# Fitting an antibody to an aromatic, arginine-rich site

Aromatic rings favor close nonpolar contact, while arginines need water or polar partners, so a surface that mixes them asks two things of a binder at once. That is the problem on dTDP-4-amino-4,6-dideoxy-D-galactose acyltransferase from Enterobacteriaceae, where the site spans helices, strands and loops. All structures and outcomes here are model predictions, and none comes from an experiment.

Target sequence: MNNVSDSGAVVAQETDIPALRQLASAAFAQSRFRAPWYAPDASGRFYAQWIENAVRGTFDHQCLILRAASGDIRGYVSLRELNATDARIGLLAGRGAGAELMQTALNWAYARGKTTLRWRPRWATPPRLNDTYKVVRM

Starting antibody Fv: VH: EVQLVESGGGLVQPGGSLRLSCAASGFTIELSIIHWVRQAPGKGLEWVAATDVLEGEETYADSVKGRFTISADTSKNTAYLQMNSLRAEDTAVYYCARIDELGNLYLDYWGQGTLVTVSS VL: DIQMTQSPSSLSASVGDRVTITCRASQSIRYFLAWYQQKPGKAPKLLIYSASNLQSGVPSRFSGSRSGTDFTLTISSLQPEDFATYYCQQNYVGSTFGQGTKVEIK

Folding the sequences together gives this model.
Amino acid sequence: MNNVSDSGAVVAQETDIPALRQLASAAFAQSRFRAPWYAPDASGRFYAQWIENAVRGTFDHQCLILRAASGDIRGYVSLRELNATDARIGLLAGRGAGAELMQTALNWAYARGKTTLRWRPRWATPPRLNDTYKVVRM
Amino acid sequence: EVQLVESGGGLVQPGGSLRLSCAASGFTIELSIIHWVRQAPGKGLEWVAATDVLEGEETYADSVKGRFTISADTSKNTAYLQMNSLRAEDTAVYYCARIDELGNLYLDYWGQGTLVTVSS
Amino acid sequence: DIQMTQSPSSLSASVGDRVTITCRASQSIRYFLAWYQQKPGKAPKLLIYSASNLQSGVPSRFSGSRSGTDFTLTISSLQPEDFATYYCQQNYVGSTFGQGTKVEIK
Repeated sequence: MNNVSDSGAVVAQETDIPALRQLASAAFAQSRFRAPWYAPDASGRFYAQWIENAVRGTFDHQCLILRAASGDIRGYVSLRELNATDARIGLLAGRGAGAELMQTALNWAYARGKTTLRWRPRWATPPRLNDTYKVVRM
Repeated sequence: EVQLVESGGGLVQPGGSLRLSCAASGFTIELSIIHWVRQAPGKGLEWVAATDVLEGEETYADSVKGRFTISADTSKNTAYLQMNSLRAEDTAVYYCARIDELGNLYLDYWGQGTLVTVSS
Repeated sequence: DIQMTQSPSSLSASVGDRVTITCRASQSIRYFLAWYQQKPGKAPKLLIYSASNLQSGVPSRFSGSRSGTDFTLTISSLQPEDFATYYCQQNYVGSTFGQGTKVEIK
């Protein structure tokens, strides 16, 4: 069985927050962020705050990132433990990185003794990310 | 101007059912986690259930699992707690509370509470 | 389940006293701990989040700290309006409240 070391993912640092906020604000949107309840940019601010809190461990427990050779963030995933058996993905995004990010999340959950990993996709514009989906059981 | 208002409490016999409502204003429940917390007369706070509407997840305390169902109607901006097979030990004031829209993950606004009395 | 053991269950203190209330988690909960104040007949009010951060609008005489799995709420100079019951809550995995500490003035 493969472990986290084969994924290349690293723990996001506070210095990554500005870039992650920009990426998350553009990557996710939900129709529930509609007038008159919310301003047009509310969706972007919501997800930017989510990923920042994940990096700080003040909402999701941890944020992991994949870097391209350029040093740019190629993908990211935020994660939290829910109970003794379950963990969940908060935000997961990265063009062409979905399988790597899912494996990163599974390894993270496995290292913490979990048997179930949960996830609900939230993309604003559907890319071809066939390798990301809700996981009910490990 | 965030507000949460509970309703639907009352007197019910053991084995009966009640549905509590938590009407929200000043925010949308679609972006929040709504918690139900109860307090038996003269006792401490006991967490009952949570619905993470964004994640589509519901969690329950062991003491109510299988008897209570939490849900939400986003068109009415209202969360619900359906309580079935009620027992005397379910007698309590029931509060709904929220975690803000991704502030720090704690119950920042609470309703006034609604009393449920289960008595023969 | 993560148990939260809160102490003392009650205390009496005079205005101006320094009051300390503790909670111990049965396992690591990192900084996922909150403190609430509840006055008779009212809903609880959030005081401290993430173990040590003061909620907006809460007087600076309230503070929170963590040492391992031990968490402390301190009121540096007790005021008459601080008569209340105080609860800790973990929100790391699931959610659990401590049993409460009643603070009586006098």

Antibody residues are marked HC (heavy chain) or LC (light chain) and numbered sequentially along each chain. Unmarked residues belong to the target. Each variant is built on, and compared with, the incumbent, meaning the best design so far.

## The heavy-chain loops

What does HC Glu55Met do in CDR-H2? It is expected to enhance affinity, and the variant becomes the incumbent. The glutamate forms a salt bridge with Arg122, whereas methionine lies against Trp50 and Arg88. Covering a tryptophan ring with a flexible, nonpolar side chain is probably worth more here than an ion pair that competes with water.

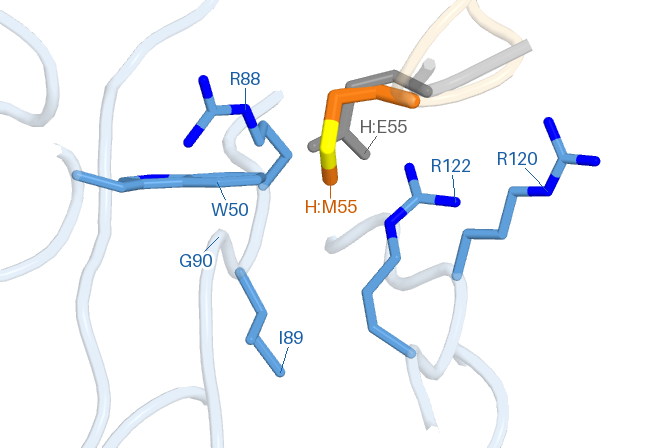
HC Glu55Met near Trp50, Arg88 and Arg122, with the old side chain gray, the new one orange and target residues blue. Each close-up shows one of several predicted models, with close polar atoms joined by dashes; the discussion ignores those that don't recur across predictions.

How does HC Leu105Gln fare in CDR-H3? Predicted affinity is about the same, so the incumbent stays. Glutamine touches Phe59 as leucine does, although HC Leu54 loses its contacts with Arg122. A side chain of similar length can apparently serve here even with a polar tip.

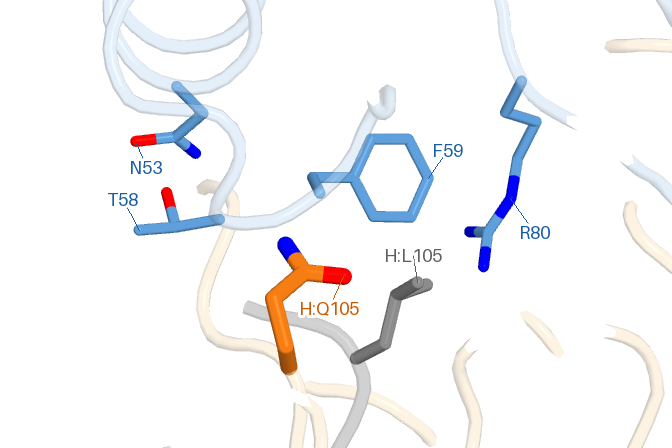
HC Leu105Gln beside Thr58 and Phe59.

And the same swap in CDR-H2, HC Leu54Gln? The model finds it about as likely to bind, and it is not kept. Glutamine preserves the contacts with Phe46, Trp50 and Arg122 and adds hydrogen bonds to Arg120 and Arg122. These may only repay the cost of taking an amide out of water.

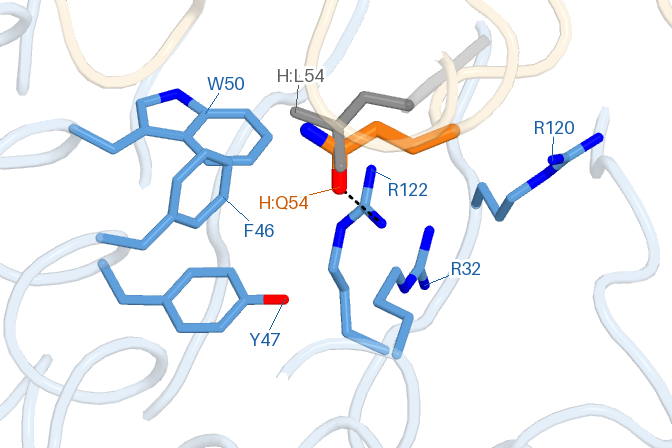
HC Leu54Gln among Phe46, Trp50, Arg120 and Arg122.

What comes of HC Leu31Tyr in CDR-H1? Little change in affinity is expected, and leucine remains. It rests against Phe33 and Tyr38. Tyrosine keeps Phe33, gives up Tyr38, reaches Phe46 and Arg32, and hydrogen-bonds to the Arg32 backbone. This looks like an even trade within the aromatic cluster.

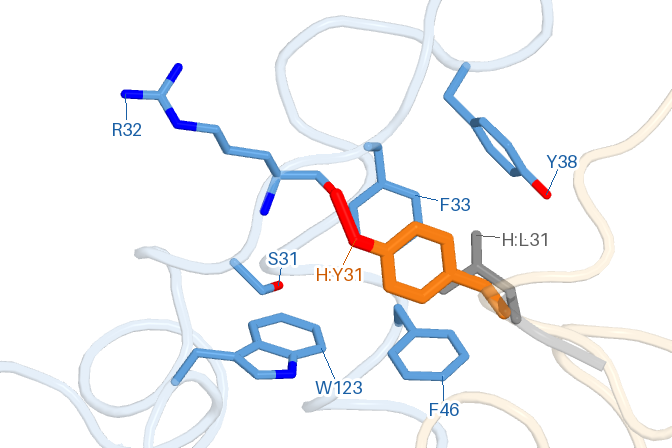
HC Leu31Tyr with Arg32, Phe33, Tyr38 and Phe46.

What happens with HC Glu101Pro in CDR-H3? This variant is far more likely to bind, by the model, and takes over as incumbent. A hydrogen bond to Tyr38 gives way to contact between proline and Phe46. HC Leu105 also reaches Thr58 and the HC Glu58 backbone bonds to Arg118, while HC Leu54 loses some contact with Arg122. Proline plausibly helps both by removing a charge from aromatic surroundings and by stiffening the loop.

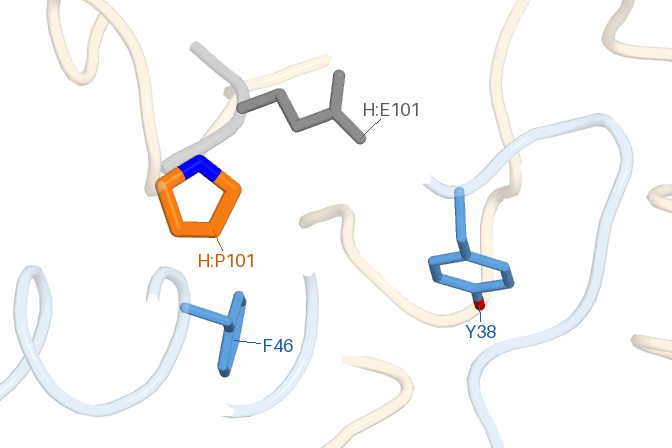
HC Glu101Pro next to Tyr38 and Phe46.

## His61, Phe59 and Tyr38

On the HC Met55 and Pro101 background, what does LC Tyr92Asn bring to CDR-L3? It is expected to reduce affinity and is dropped. The backbone hydrogen bonds to His61 and Arg80 survive, and a side-chain hydrogen bond replaces tyrosine's ring contact with His61. LC Arg30, however, loses its bond to the His61 backbone. That knock-on loss may be part of the cost.

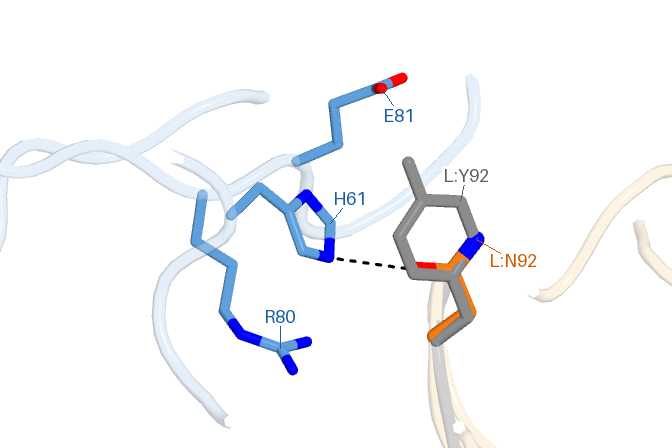
LC Tyr92Asn by His61, Arg80 and Glu81.

How does HC Leu105Ser compare? The model rates it less likely to bind, so leucine stays. Serine still touches Phe59, as HC Pro101 now does, but exchanges leucine's nonpolar contact with Thr58 for a hydrogen bond to that residue's backbone. Since glutamine is tolerated here, lost bulk is a likelier explanation than polarity alone.

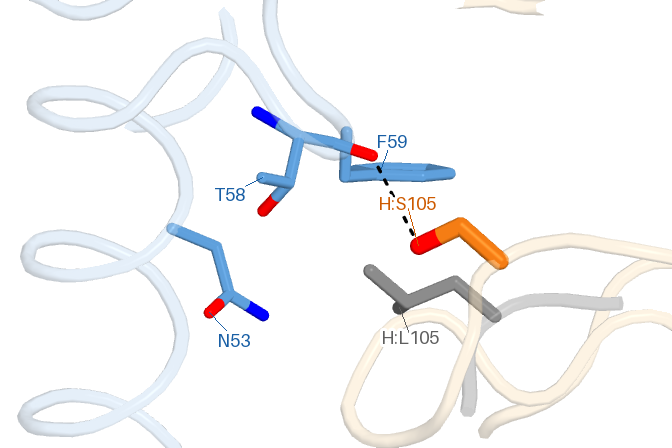
HC Leu105Ser near Asn53, Thr58 and Phe59.

What is the effect of HC Thr28Ser in CDR-H1? Expected affinity holds roughly steady, and the incumbent stands. Threonine leans on Tyr38, while serine, a methyl group smaller, only grazes it. HC Glu57 gains a contact with Leu82. The threonine's contact seems to contribute little.

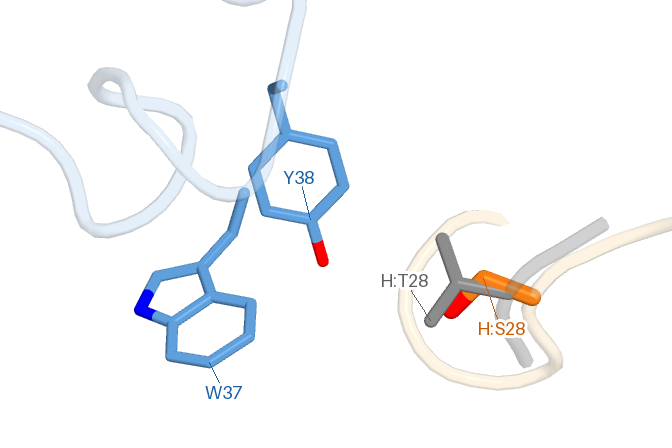
HC Thr28Ser alongside Trp37 and Tyr38.

## The aromatic patches and their arginine border

Where does HC Leu31Val + HC Leu102Tyr lead? Together they are expected to reduce affinity, and neither is kept. Valine retains Phe33 but falls short of Tyr38 and Phe46. In CDR-H3, tyrosine keeps Phe46, leaves Gln49, and lies against Arg45 with a hydrogen bond to it. Thinner coverage of the aromatic cluster could explain the result, but the two changes cannot be separated.

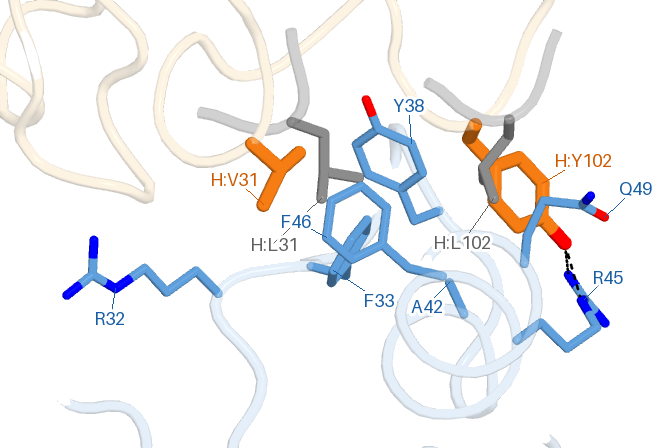
HC Leu31Val + HC Leu102Tyr with Phe33, Tyr38, Arg45, Phe46 and Gln49.

What about the neighboring pair HC Asn104His + HC Leu105Ala? Binding becomes less likely, by the model, and the incumbent remains. Neither residue at HC 104 makes a lasting target contact. Alanine touches Phe59, as does HC Pro101, but loses Thr58. The resemblance to the serine variant points to the shortened side chain, though histidine could also affect the loop.

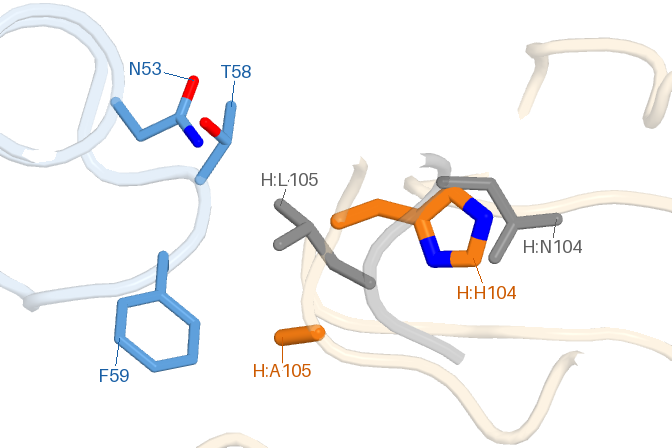
HC Asn104His + HC Leu105Ala near Asn53, Thr58 and Phe59.

How does HC Thr28Ser + HC Leu105Asp turn out? It is expected to reduce affinity sharply and is set aside. Serine again only brushes Tyr38, and because that change is neutral alone, aspartate is the likely cause. It forms a salt bridge with Arg80 but loses Thr58 and sits against Phe59. The ion pair apparently cannot pay for placing a short, charged side chain on this ring.

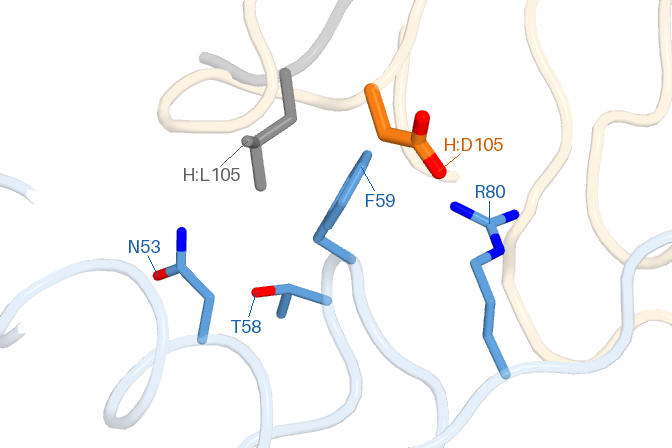
HC Leu105Asp with Thr58, Phe59 and Arg80.

What follows from HC Glu57Arg + HC Leu105Ile? The model finds the variant much less likely to bind and places it in a different pose, so it is discarded. The CDR-H2 glutamate forms salt bridges with Arg88 and Arg118, whereas the new arginine pairs with Asp86. Isoleucine meets Arg80 and Leu82 instead of Thr58 and Phe59. Repulsion from the target's arginines could drive the shift, although isoleucine's branching close to the backbone may contribute.

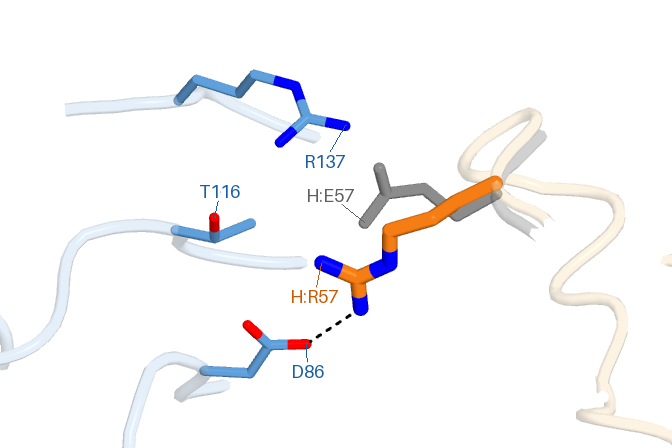
HC Glu57Arg near Asp86, Thr116 and Arg137, with the old binder laid onto the new pose.

And one change in each chain, HC Leu31Ser + LC Tyr92Leu? Predicted affinity falls steeply, and neither change goes forward. In the incumbent, HC Leu31 touches Phe33, Tyr38 and Phe46, while LC Tyr92 lies against His61. The model cannot place the variant reliably, so there are no new contacts to interpret. Disturbing both regions at once may be too much, but each change's share is unknown.

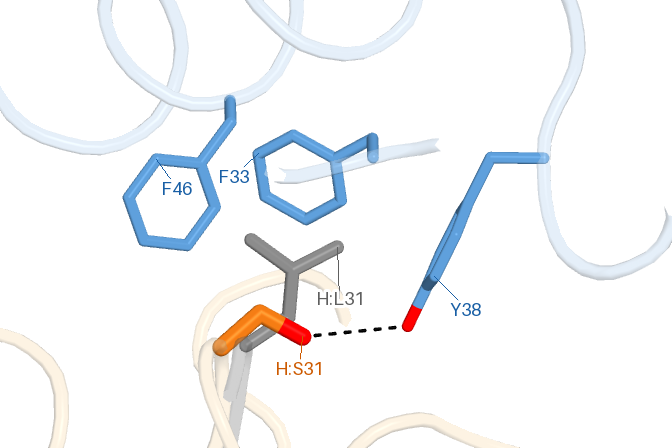
HC Leu31Ser with Phe33, Tyr38 and Phe46.

What does HC Asp52Glu + HC Leu54Ile do within CDR-H2? The pair is expected to enhance affinity, making this the new incumbent. Aspartate hardly reaches Trp50 or Arg88, but glutamate, one carbon longer, forms a salt bridge with Arg88. Isoleucine keeps Phe46 and the backbone bond to Arg122, trading Arg32 and Tyr47 for Phe33. Nearby, HC Pro101 gains Trp50 and HC Leu102 loses Phe46. Better charge pairing and a better aromatic fit are both plausible, and neither change is tested alone.

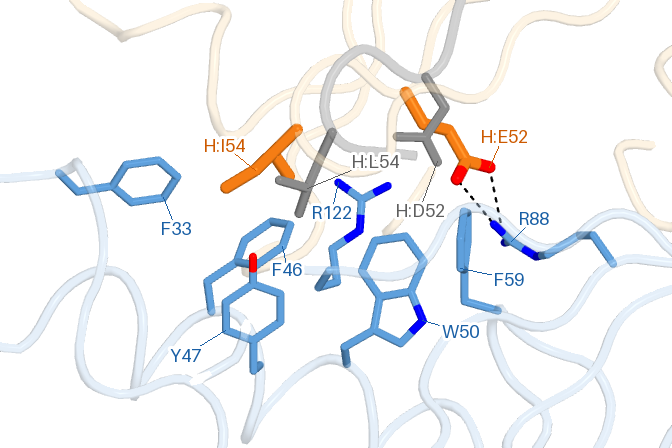
HC Asp52Glu + HC Leu54Ile among Phe33, Phe46, Trp50, Arg88 and Arg122.

## The light-chain edge

With HC Glu52 and Ile54 now in place, how does LC Tyr92Lys fare? It is about as likely to bind, by the model, and tyrosine stays. Lysine keeps the backbone bonds to His61 and Arg80 but loses the side-chain contact with His61. LC Arg30 also lies less closely against His61, while gaining a bond to the Gly57 backbone. A ring thus seems dispensable at LC 92, and the contacts do not fully explain why lysine is tolerated when asparagine is not.

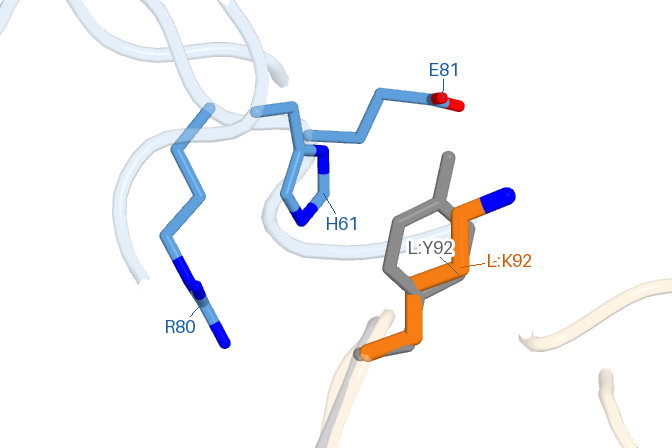
LC Tyr92Lys beside His61, Arg80 and Glu81.

What about the next position, LC Val93Ala? No clear shift in affinity is expected, and valine is retained. Alanine keeps the contact with Glu81 and loses Asn83, while LC Tyr92 gains hydrogen bonds to His61 and Glu81. Either these offset the loss or the Asn83 contact matters little.

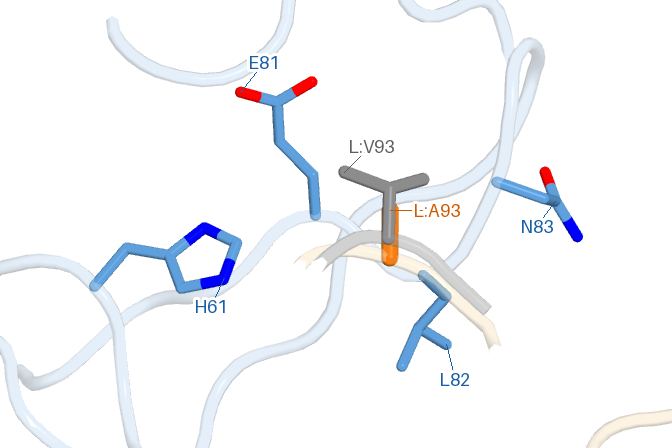
LC Val93Ala near Glu81, Leu82 and Asn83.

What does LC Arg30Trp do in CDR-L1? The model expects it to reduce affinity, so arginine stays. Arginine lies along His61 and hydrogen-bonds to its backbone, whereas tryptophan finds no stable contact. HC Glu30 also loses its hydrogen bond to Tyr38. A long, flexible donor seems to reach this backbone in a way the rigid ring cannot.

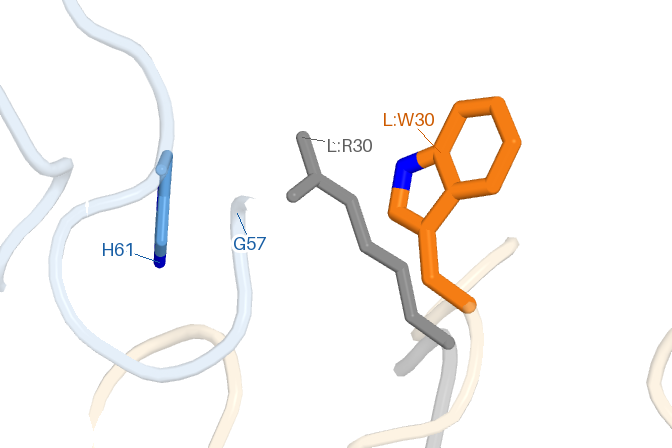
LC Arg30Trp with Gly57 and His61.

## The interface as a whole

The best design carries HC Asp52Glu + HC Leu54Ile + HC Glu55Met + HC Glu101Pro, with the light chain unchanged. The model is confident in its interface and finds it far more likely to bind than the starting antibody.

Its sequence: VH: EVQLVESGGGLVQPGGSLRLSCAASGFTIELSIIHWVRQAPGKGLEWVAATEVIMGEETYADSVKGRFTISADTSKNTAYLQMNSLRAEDTAVYYCARIDPLGNLYLDYWGQGTLVTVSS VL: DIQMTQSPSSLSASVGDRVTITCRASQSIRYFLAWYQQKPGKAPKLLIYSASNLQSGVPSRFSGSRSGTDFTLTISSLQPEDFATYYCQQNYVGSTFGQGTKVEIK

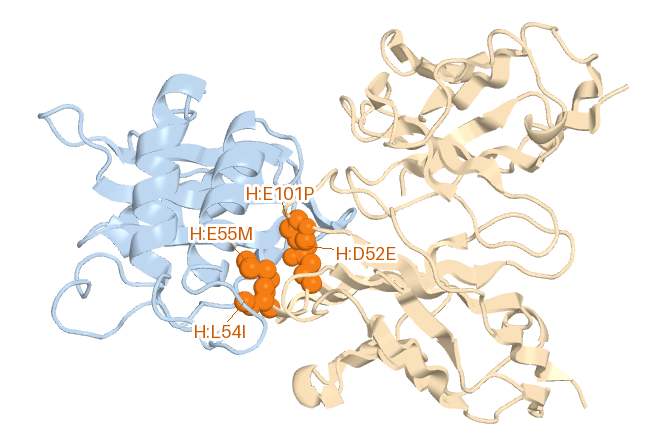
The whole final complex, with the target pale blue, the binder pale orange and side chains that differ from the start as orange spheres.

The predictions favor nonpolar cover for the target's aromatic residues, most clearly proline at HC 101 against Phe46 and Trp50, and methionine at HC 55 against Trp50. HC 31 seems to need a large side chain, leucine or tyrosine, beside Phe33, and HC 54 accepts isoleucine, leucine or glutamine. Over Thr58 and Phe59, HC 105 is best served by an uncharged residue of leucine's length.

Acids appear to suit the arginine border, with HC Glu52 reaching Arg88 and HC Glu57 pairing with Arg118, though both are tested only in paired changes. On the light chain, the predictions favor keeping LC Arg30 on the His61 backbone and tyrosine or lysine at LC 92, whose backbone bonds to His61 and Arg80. HC 28 and LC 93 tolerate smaller residues.

The model argues against acids on the aromatic patches, short side chains at HC 105, asparagine at LC 92, tryptophan at LC 30 and, less certainly, a positive charge at HC 57. At this site, an added hydrogen bond or salt bridge is not expected to help when it costs close nonpolar contact.